# Tuning a nanobody against glutaredoxin-2

The target is mitochondrial glutaredoxin-2: MSKAAAKEFADAAIVGNKVVVFSKSYCPFCKKAKAALRDAGLTDFKVIELEDMDNMDAIQDYMLELTKGRSVPRVFIGGKFVGGGDDVAKLQSQGKLKPMLQKVGAL

The starting binder is a 117-residue nanobody: EVQLVESGGGLVQPGGSLTLSCAASGFTLVTSDAAWYRQAPGKKRELVAYISLRGNTVYMKSVKGRFTISRDNAKNSVYLQMNSLRAEDTAVYYCAATLYLTPRQYWGQGTLVTVSS

Computed backbone of the complex, before any changes:
Amino acid sequence: MSKAAAKEFADAAIVGNKVVVFSKSYCPFCKKAKAALRDAGLTDFKVIELEDMDNMDAIQDYMLELTKGRSVPRVFIGGKFVGGGDDVAKLQSQGKLKPMLQKVGAL
Amino acid sequence: EVQLVESGGGLVQPGGSLTLSCAASGFTLVTSDAAWYRQAPGKKRELVAYISLRGNTVYMKSVKGRFTISRDNAKNSVYLQMNSLRAEDTAVYYCAATLYLTPRQYWGQGTLVTVSS
Repeated sequence: MSKAAAKEFADAAIVGNKVVVFSKSYCPFCKKAKAALRDAGLTDFKVIELEDMDNMDAIQDYMLELTKGRSVPRVFIGGKFVGGGDDVAKLQSQGKLKPMLQKVGAL
Repeated sequence: EVQLVESGGGLVQPGGSLTLSCAASGFTLVTSDAAWYRQAPGKKRELVAYISLRGNTVYMKSVKGRFTISRDNAKNSVYLQMNSLRAEDTAVYYCAATLYLTPRQYWGQGTLVTVSS
């Protein structure tokens, strides 16, 4: 797997989308993060289901470098890493998620 | 004005081939990443293939070895060669580009591919 391809792909997704979730569809923490985003009012956001990607492991290795964790989900808002599933759920329970989404124009 | 216009979709039999084209205007693909996505009825839009400005590619597992994404900077275009087509490849195919000067992902209107006997 090319490390350059994984980096370029992930960076393009992060730069090109107001919200992106690196995810595995079967992961409960990924479902939790997606639910938190929907509960905050977000109806459409970029989801990358890594298990469907030919270079899944390379993308997760890059996530480790970029965010200090290779686990899913990895959630980015406005080009900034905001956390995994528990982090995003916590932001939602604190009422912080909607303002963050509004600030980047996702809402 | 940034535009992406897809073409080349149509009806094809299983096992057949199609070439999709995506013509870009209002910007140059030389400084952009590009991708093809698809959306089948009742399904989420999903990545098919990605190509960076340097030519590095990423594919969905289900199309690896059957589909090839390429770019032609002289024609300001991106292509998707689709071989060994299956019924499950039936979808509207969308071209997308990531512009780093205006850090957004831009989309075409889509072109329908139907794989059916």

The site centres on a helical stretch of the target carrying A5, E8, F9, A12, V15 and G16, together with strand residue K46 and the segment from E51 to N55. The binder's CDR2 covers target A5, E8 and F9 and runs alongside D54, while CDR3 reaches V15 and G16. The framework contributes too: binder Y37 hydrogen-bonds to target K46, and binder K64 forms a salt bridge with target D54.

All structures and outcomes here are model predictions, untested by experiment. Numbering is sequential along each chain, with no antibody scheme applied. Every mutation is in the binder, and each step is compared with the parent sequence, the best design up to that point.

## Step 1: V58Q/Y100F

The V58Q/Y100F form is predicted to grip the target far less tightly, and the parent sequence stays. Binder V58 sits against target A5, F9 and N55, and binder Y100 against target V15. The mutant cannot be placed reliably. A polar glutamine may suit that largely hydrophobic patch poorly, though the two mutations are not separated here.

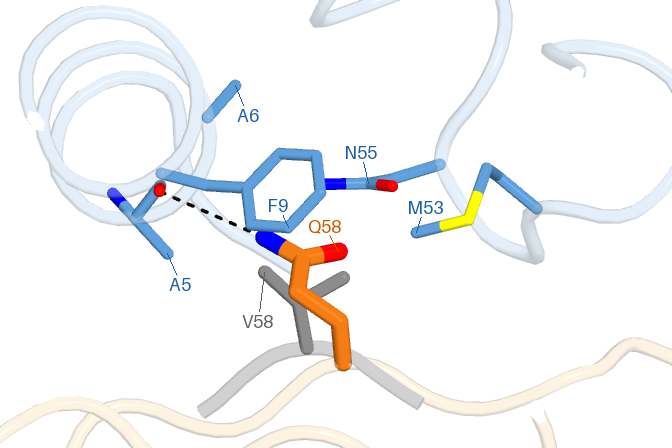
V58Q near target A5, F9 and N55, with the old side chain gray, the new one orange and target residues blue. Throughout, dashed lines are the polar contacts of just the one model drawn; the text follows the consensus of the predictions, so the two can differ.

## Step 2: S52Y/Y59N

The complex bearing S52Y/Y59N is expected to be much looser than with the parent sequence. Binder S52 hydrogen-bonds to target E8, while binder Y59 pairs its backbone with that of target D54. No dependable binding mode emerges. One plausible cause is that a tyrosine ring needs more room than the serine leaves.

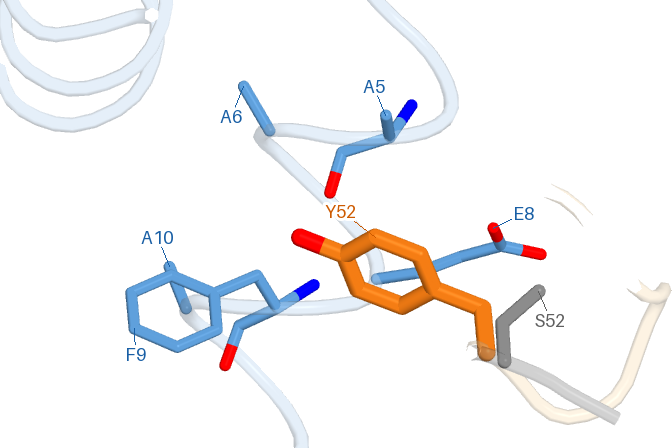
S52Y laid onto the parent's pose, near target A5, E8 and F9.

## Step 3: Y100F/P103R

Modelled with the target, the Y100F/P103R variant seems no different as a binder and is not kept. F100 gives up the tyrosine's packing against target V15, but R103 now rests there, where the proline only grazed it. The exchange may roughly cancel out.

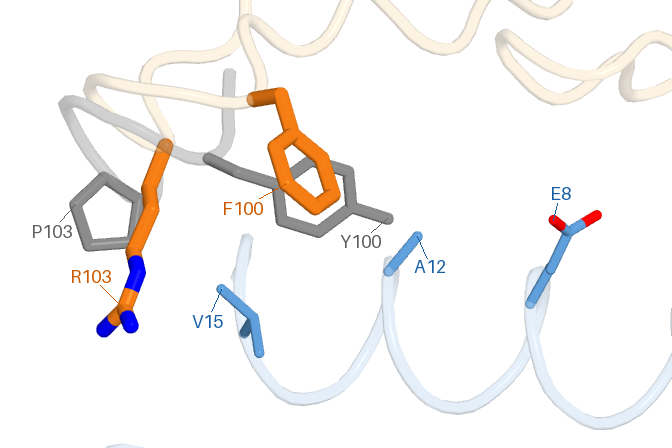
Y100F/P103R with target E8, A12 and V15.

## Step 4: R104K

The R104K mutant is predicted to bind much as the parent sequence does and is set aside. Binder R104 lies near target K18, another positive charge. The lysine only brushes target G16 and keeps the charge, so the electrostatics probably change little.

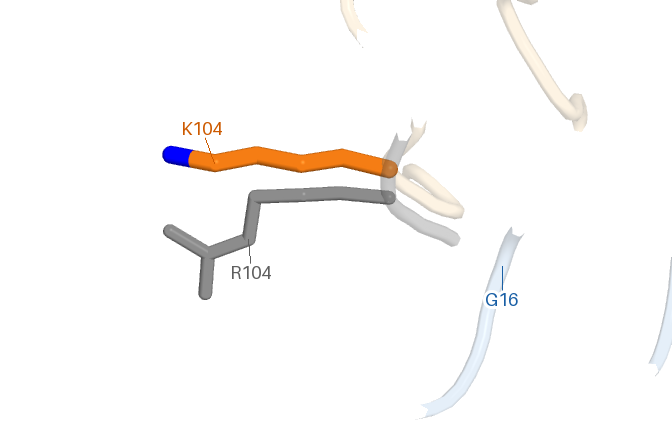
R104K beside target G16.

## Step 5: V58M/Q105Y

Following V58M/Q105Y, the modelled complex is far less stable. Methionine lengthens the side chain facing target A5 and F9, and tyrosine replaces a glutamine that hydrogen-bonds to target G16 and N17. Without a trustworthy structure either could be responsible, although a second setback involving V58 suggests that its compact shape matters.

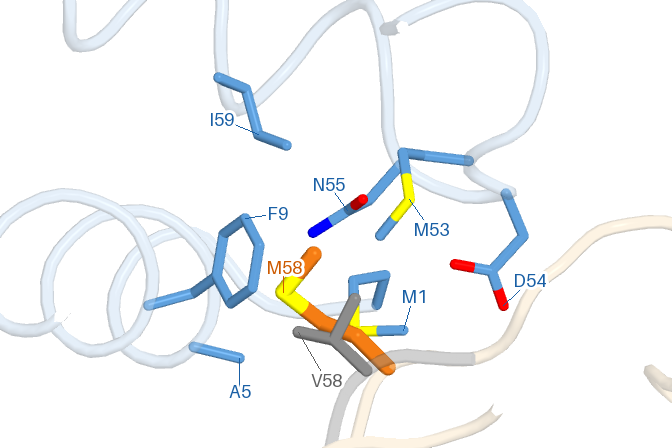
V58M among target A5, F9, M53 and N55.

## Step 6: Y100F/Q105L

The Y100F/Q105L form is computed to grip about as tightly as the parent sequence, which stays. F100 again leaves target V15, and L105 merely skims target G16, losing both of the glutamine's hydrogen bonds. Those bonds apparently bring little net benefit, perhaps because water can replace them.

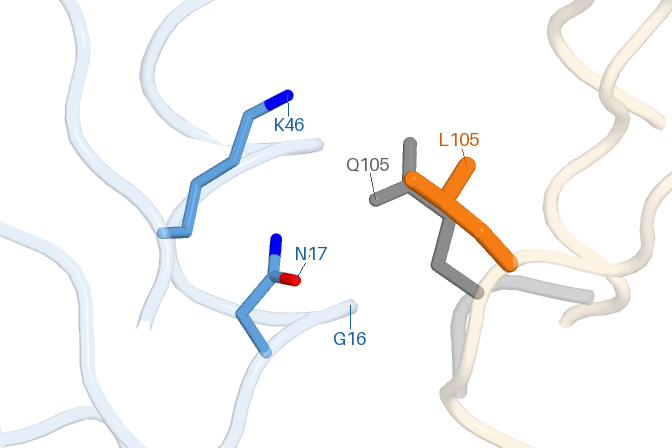
Q105L with target G16, N17 and K46.

## Step 7: S52H

With S52H, the predicted complex is looser than with the parent sequence. Histidine still lies against target E8 but lacks the serine's hydrogen bond. Binder N56 gains packing on target E8, while binder M60 loses it on target D52. This single mutation suggests that a small hydroxyl serves the glutamate better than a ring does.

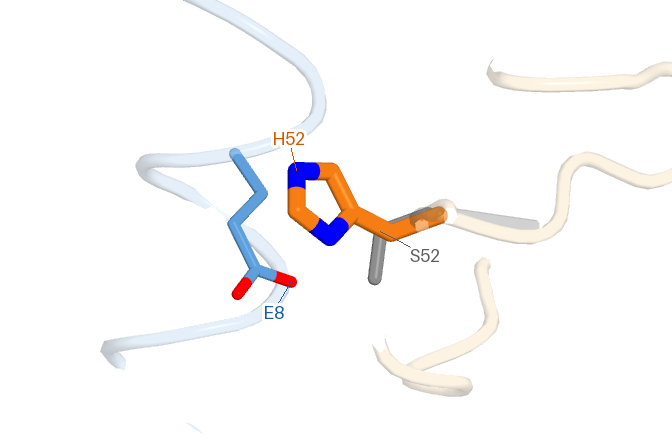
S52H beside target E8.

## Step 8: V58G/Y59K

The V58G/Y59K variant looks a much weaker binder in the model, which finds no convincing way to seat it. Glycine removes the side chain covering target A5 and F9 and makes the backbone more flexible. Lysine could in principle keep the backbone bond to target D54, so I suspect position 58 more, without proof.

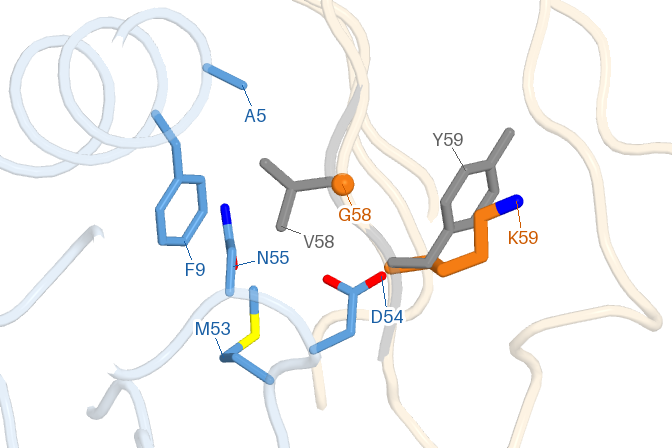
V58G/Y59K with target A5, F9, D54 and N55.

## Step 9: Y50A/T98M

The Y50A/T98M mutant is expected to bind far less avidly than the parent sequence. Binder Y50 lies across target E8 and F9 and hydrogen-bonds to the E8 backbone, whereas binder T98 hardly reaches target A12 and G16. The mutant's placement is uncertain, but alanine can supply neither the ring nor the hydroxyl.

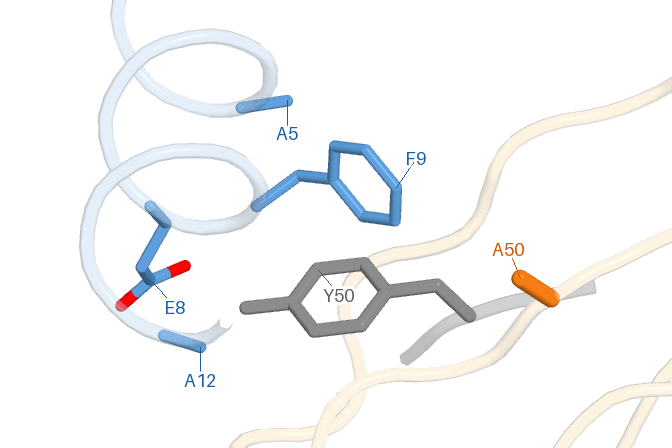
Y50A with target A5, E8, F9 and A12.

## Step 10: Y59L/R104L

After Y59L/R104L, the computed complex is about equally stable, so the starting design remains the parent sequence. L59 keeps the backbone bond to target D54, and L104 removes the positive charge near target K18. Binder Y50 meanwhile loses its hold on target E8, which may offset any electrostatic relief.

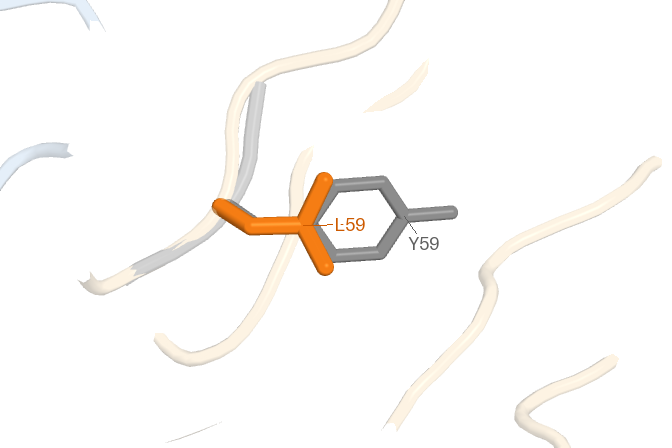
Y59L, with no target residue close enough to draw.

## Step 11: Q105E

The Q105E form is predicted to grip the target more tightly and becomes the parent sequence. Glutamate preserves the backbone bond and packing with target G16, and trades the hydrogen bond to target N17 for a salt bridge with target K46. Since the side chain's shape hardly changes, the new charge pair is the likely source of the gain, even as binder L47 loses contact with target M53.

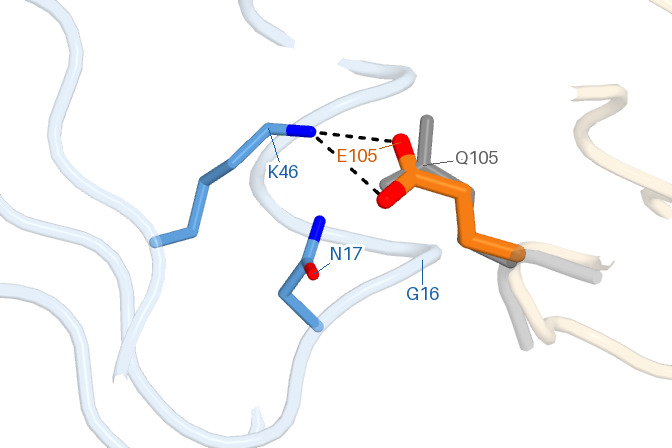
Q105E with target G16, N17 and K46.

## Step 12: Y50L/N56I

The complex bearing Y50L/N56I is predicted to be far looser than with the parent sequence, and its geometry is unresolved. Binder Y50 hydrogen-bonds to the backbone of target E8, and binder N56 bonds to the same glutamate. Neither aliphatic side chain can do this, which probably leaves target E8 short of polar partners.

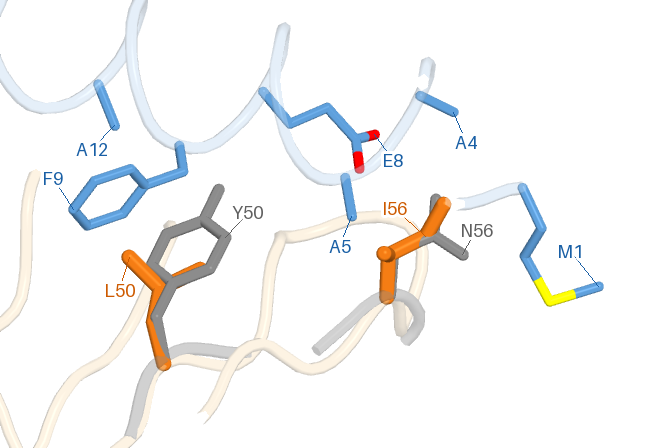
Y50L/N56I laid onto the parent's pose, near target A5, E8 and F9.

## Step 13: S32A/Y100F

Modelled in complex, the S32A/Y100F variant seems a stronger binder, and both mutations are carried forward. In the parent sequence Y100 only grazes target E8 and A12, whereas F100 settles onto the nonpolar A12 and V15. Binder D33 gains packing on target A12, and binder Y50 adds a hydrogen bond to the target F9 backbone.

Binder position 32 makes no lasting contact before or after, though it might influence how the loops sit. Y100F brought no gain with other partners in steps 3 and 6, so the credit belongs to the pair in this background.

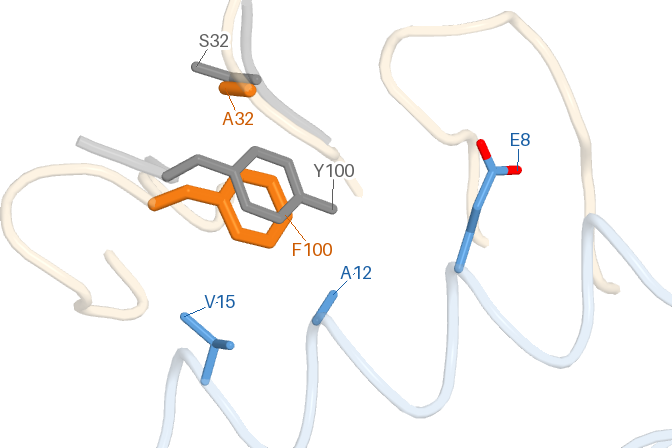
S32A/Y100F with target E8, A12 and V15.

## Step 14: V30S/L53R

The V30S/L53R mutant is expected to bind more avidly than the parent sequence and replaces it. Neither position touches the target consistently, before or after, and binder R54 actually loses its salt bridge with target E8. Both mutations swap hydrophobic side chains for polar ones, but the contacts do not explain the gain.

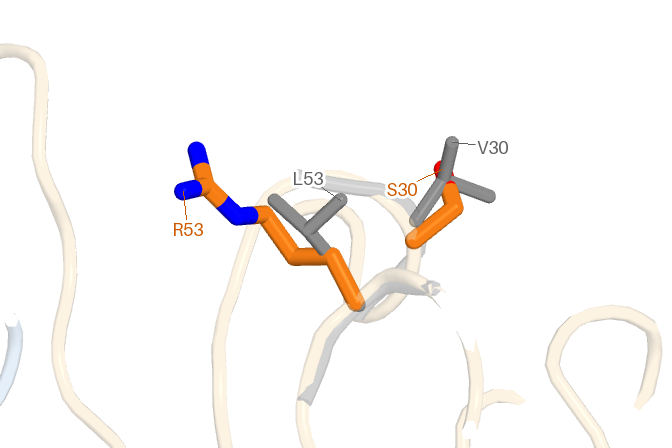
V30S/L53R, with no target residue close enough to draw.

## Step 15: Y50V/L99H

Following Y50V/L99H, the predicted complex is much less stable, with no well-defined arrangement. Binder L99 scarcely meets target V15, while binder Y50 packs against target E8 and F9 and bonds to both backbones. Valine is short and has no hydroxyl, making loss of the tyrosine the likelier cause.

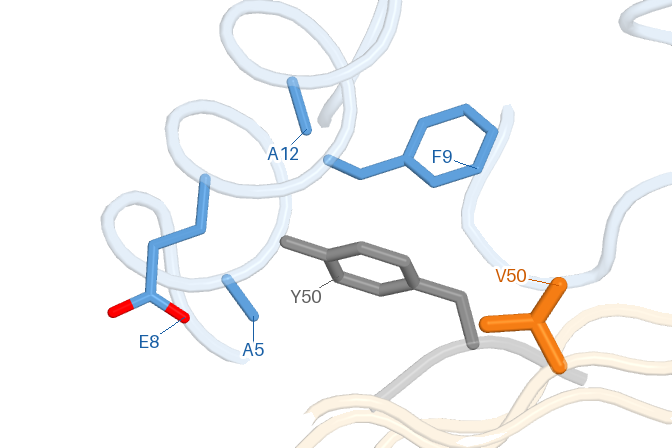
Y50V with target A5, E8, F9 and A12.

## Step 16: Y59H

The Y59H form is computed to grip less tightly and is dropped. Its backbone bond to target D54 survives. Elsewhere, binder V58 loses its packing on target F9, although binder L47 and R54 regain contacts with target M53 and E8. The side chain at 59 may therefore act indirectly, helping to position its neighbour, a job leucine seemed able to do in step 10.

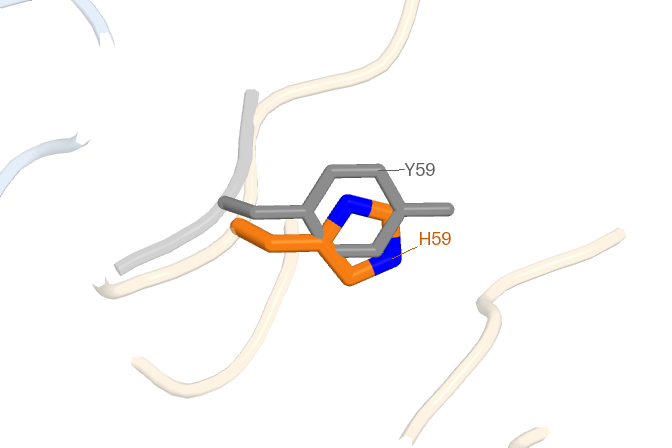
Y59H, with no target residue near enough to show.

## Step 17: S52D

With S52D, the complex is expected to be far looser than with the parent sequence. No reliable structure results, but in the parent's arrangement aspartate would put a negative charge beside target E8, where serine offered a hydrogen bond. Repulsion would explain why this costs more than histidine did.

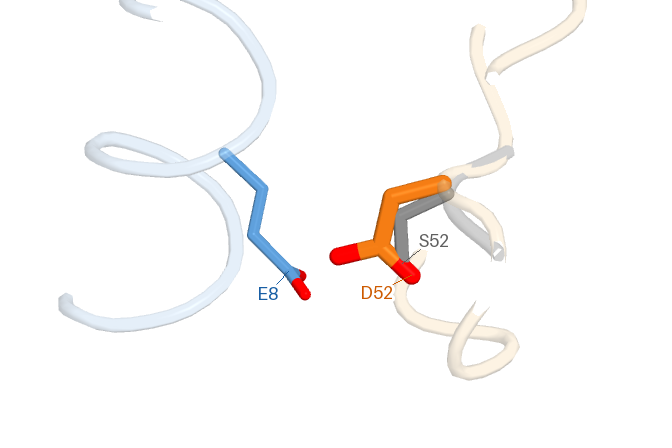
S52D laid onto the parent's pose, beside target E8.

## Step 18: D33L/T98Y

The D33L/T98Y variant appears a weaker binder in the model. Both original residues rest on target A12. L33 instead meets target E8 and F9, and Y98 spreads over target A12, V15 and G16. However, binder Y50 loses its packing on target E8 and its bonds to the E8 and F9 backbones, bonding to the A5 backbone instead. The added bulk seems to displace a more valuable interaction.

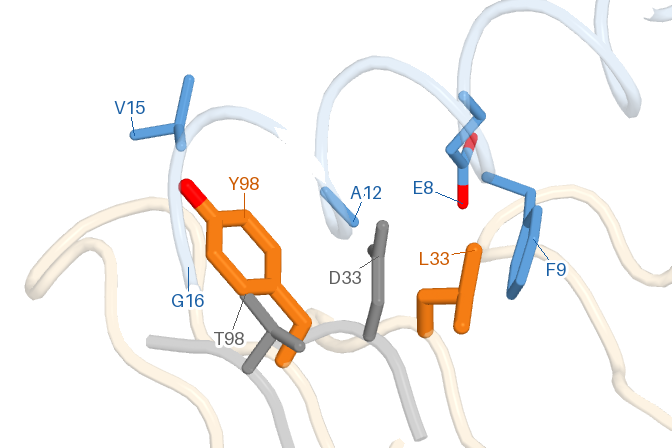
D33L/T98Y with target E8, F9, A12, V15 and G16.

## Step 19: D33E/P103T

The D33E/P103T mutant is predicted to bind far less avidly than the parent sequence, in which binder D33 lies on target A12 and binder P103 on target V15. The mutant cannot be positioned with confidence. A longer acid might approach target E8, and losing proline might loosen CDR3, but neither effect is isolated.

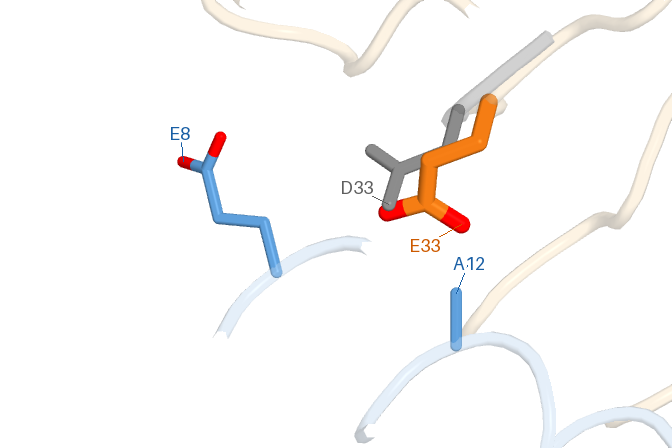
D33E with target E8 and A12.

## The V30S/S32A/L53R/Y100F/Q105E design

The best design comes from step 14 and combines the mutations kept in steps 11, 13 and 14. It is predicted to bind far better than the start, with a confidently modelled interface.

Its sequence is: EVQLVESGGGLVQPGGSLTLSCAASGFTLSTADAAWYRQAPGKKRELVAYISRRGNTVYMKSVKGRFTISRDNAKNSVYLQMNSLRAEDTAVYYCAATLFLTPREYWGQGTLVTVSS

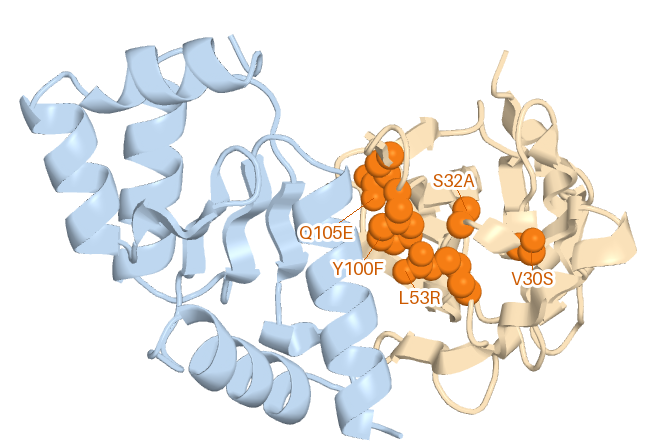
The whole final complex, with the target pale blue, the binder pale orange and side chains that differ from the start as orange spheres.

## What this target wants from a binder

The predictions favor a CDR2 fitted closely to target A5, E8 and F9. That means a tyrosine at binder position 50 for packing and backbone hydrogen bonds, a small hydroxyl at 52, a polar partner for target E8 at 56 and a compact hydrophobic residue at 58. The case for S52 rests on single mutations, while the others are inferred from pairs.

Around this core, the favored designs hold target D54 through the backbone of binder position 59, where tyrosine or leucine appears acceptable, and through framework K61 and K64. They also offer target K46 a glutamate at 105. A phenylalanine at 100 over target A12 and V15 helps when introduced with binder A32, and the binder pair S30/R53 helps for reasons the contacts leave open.

The predictions argue against bulk or negative charge at binder position 52, histidine at 59, replacing Y50 or V58, and enlarging 33 and 98 together. Extra contact with the target helix seems a poor trade if it disturbs the binder's Y50.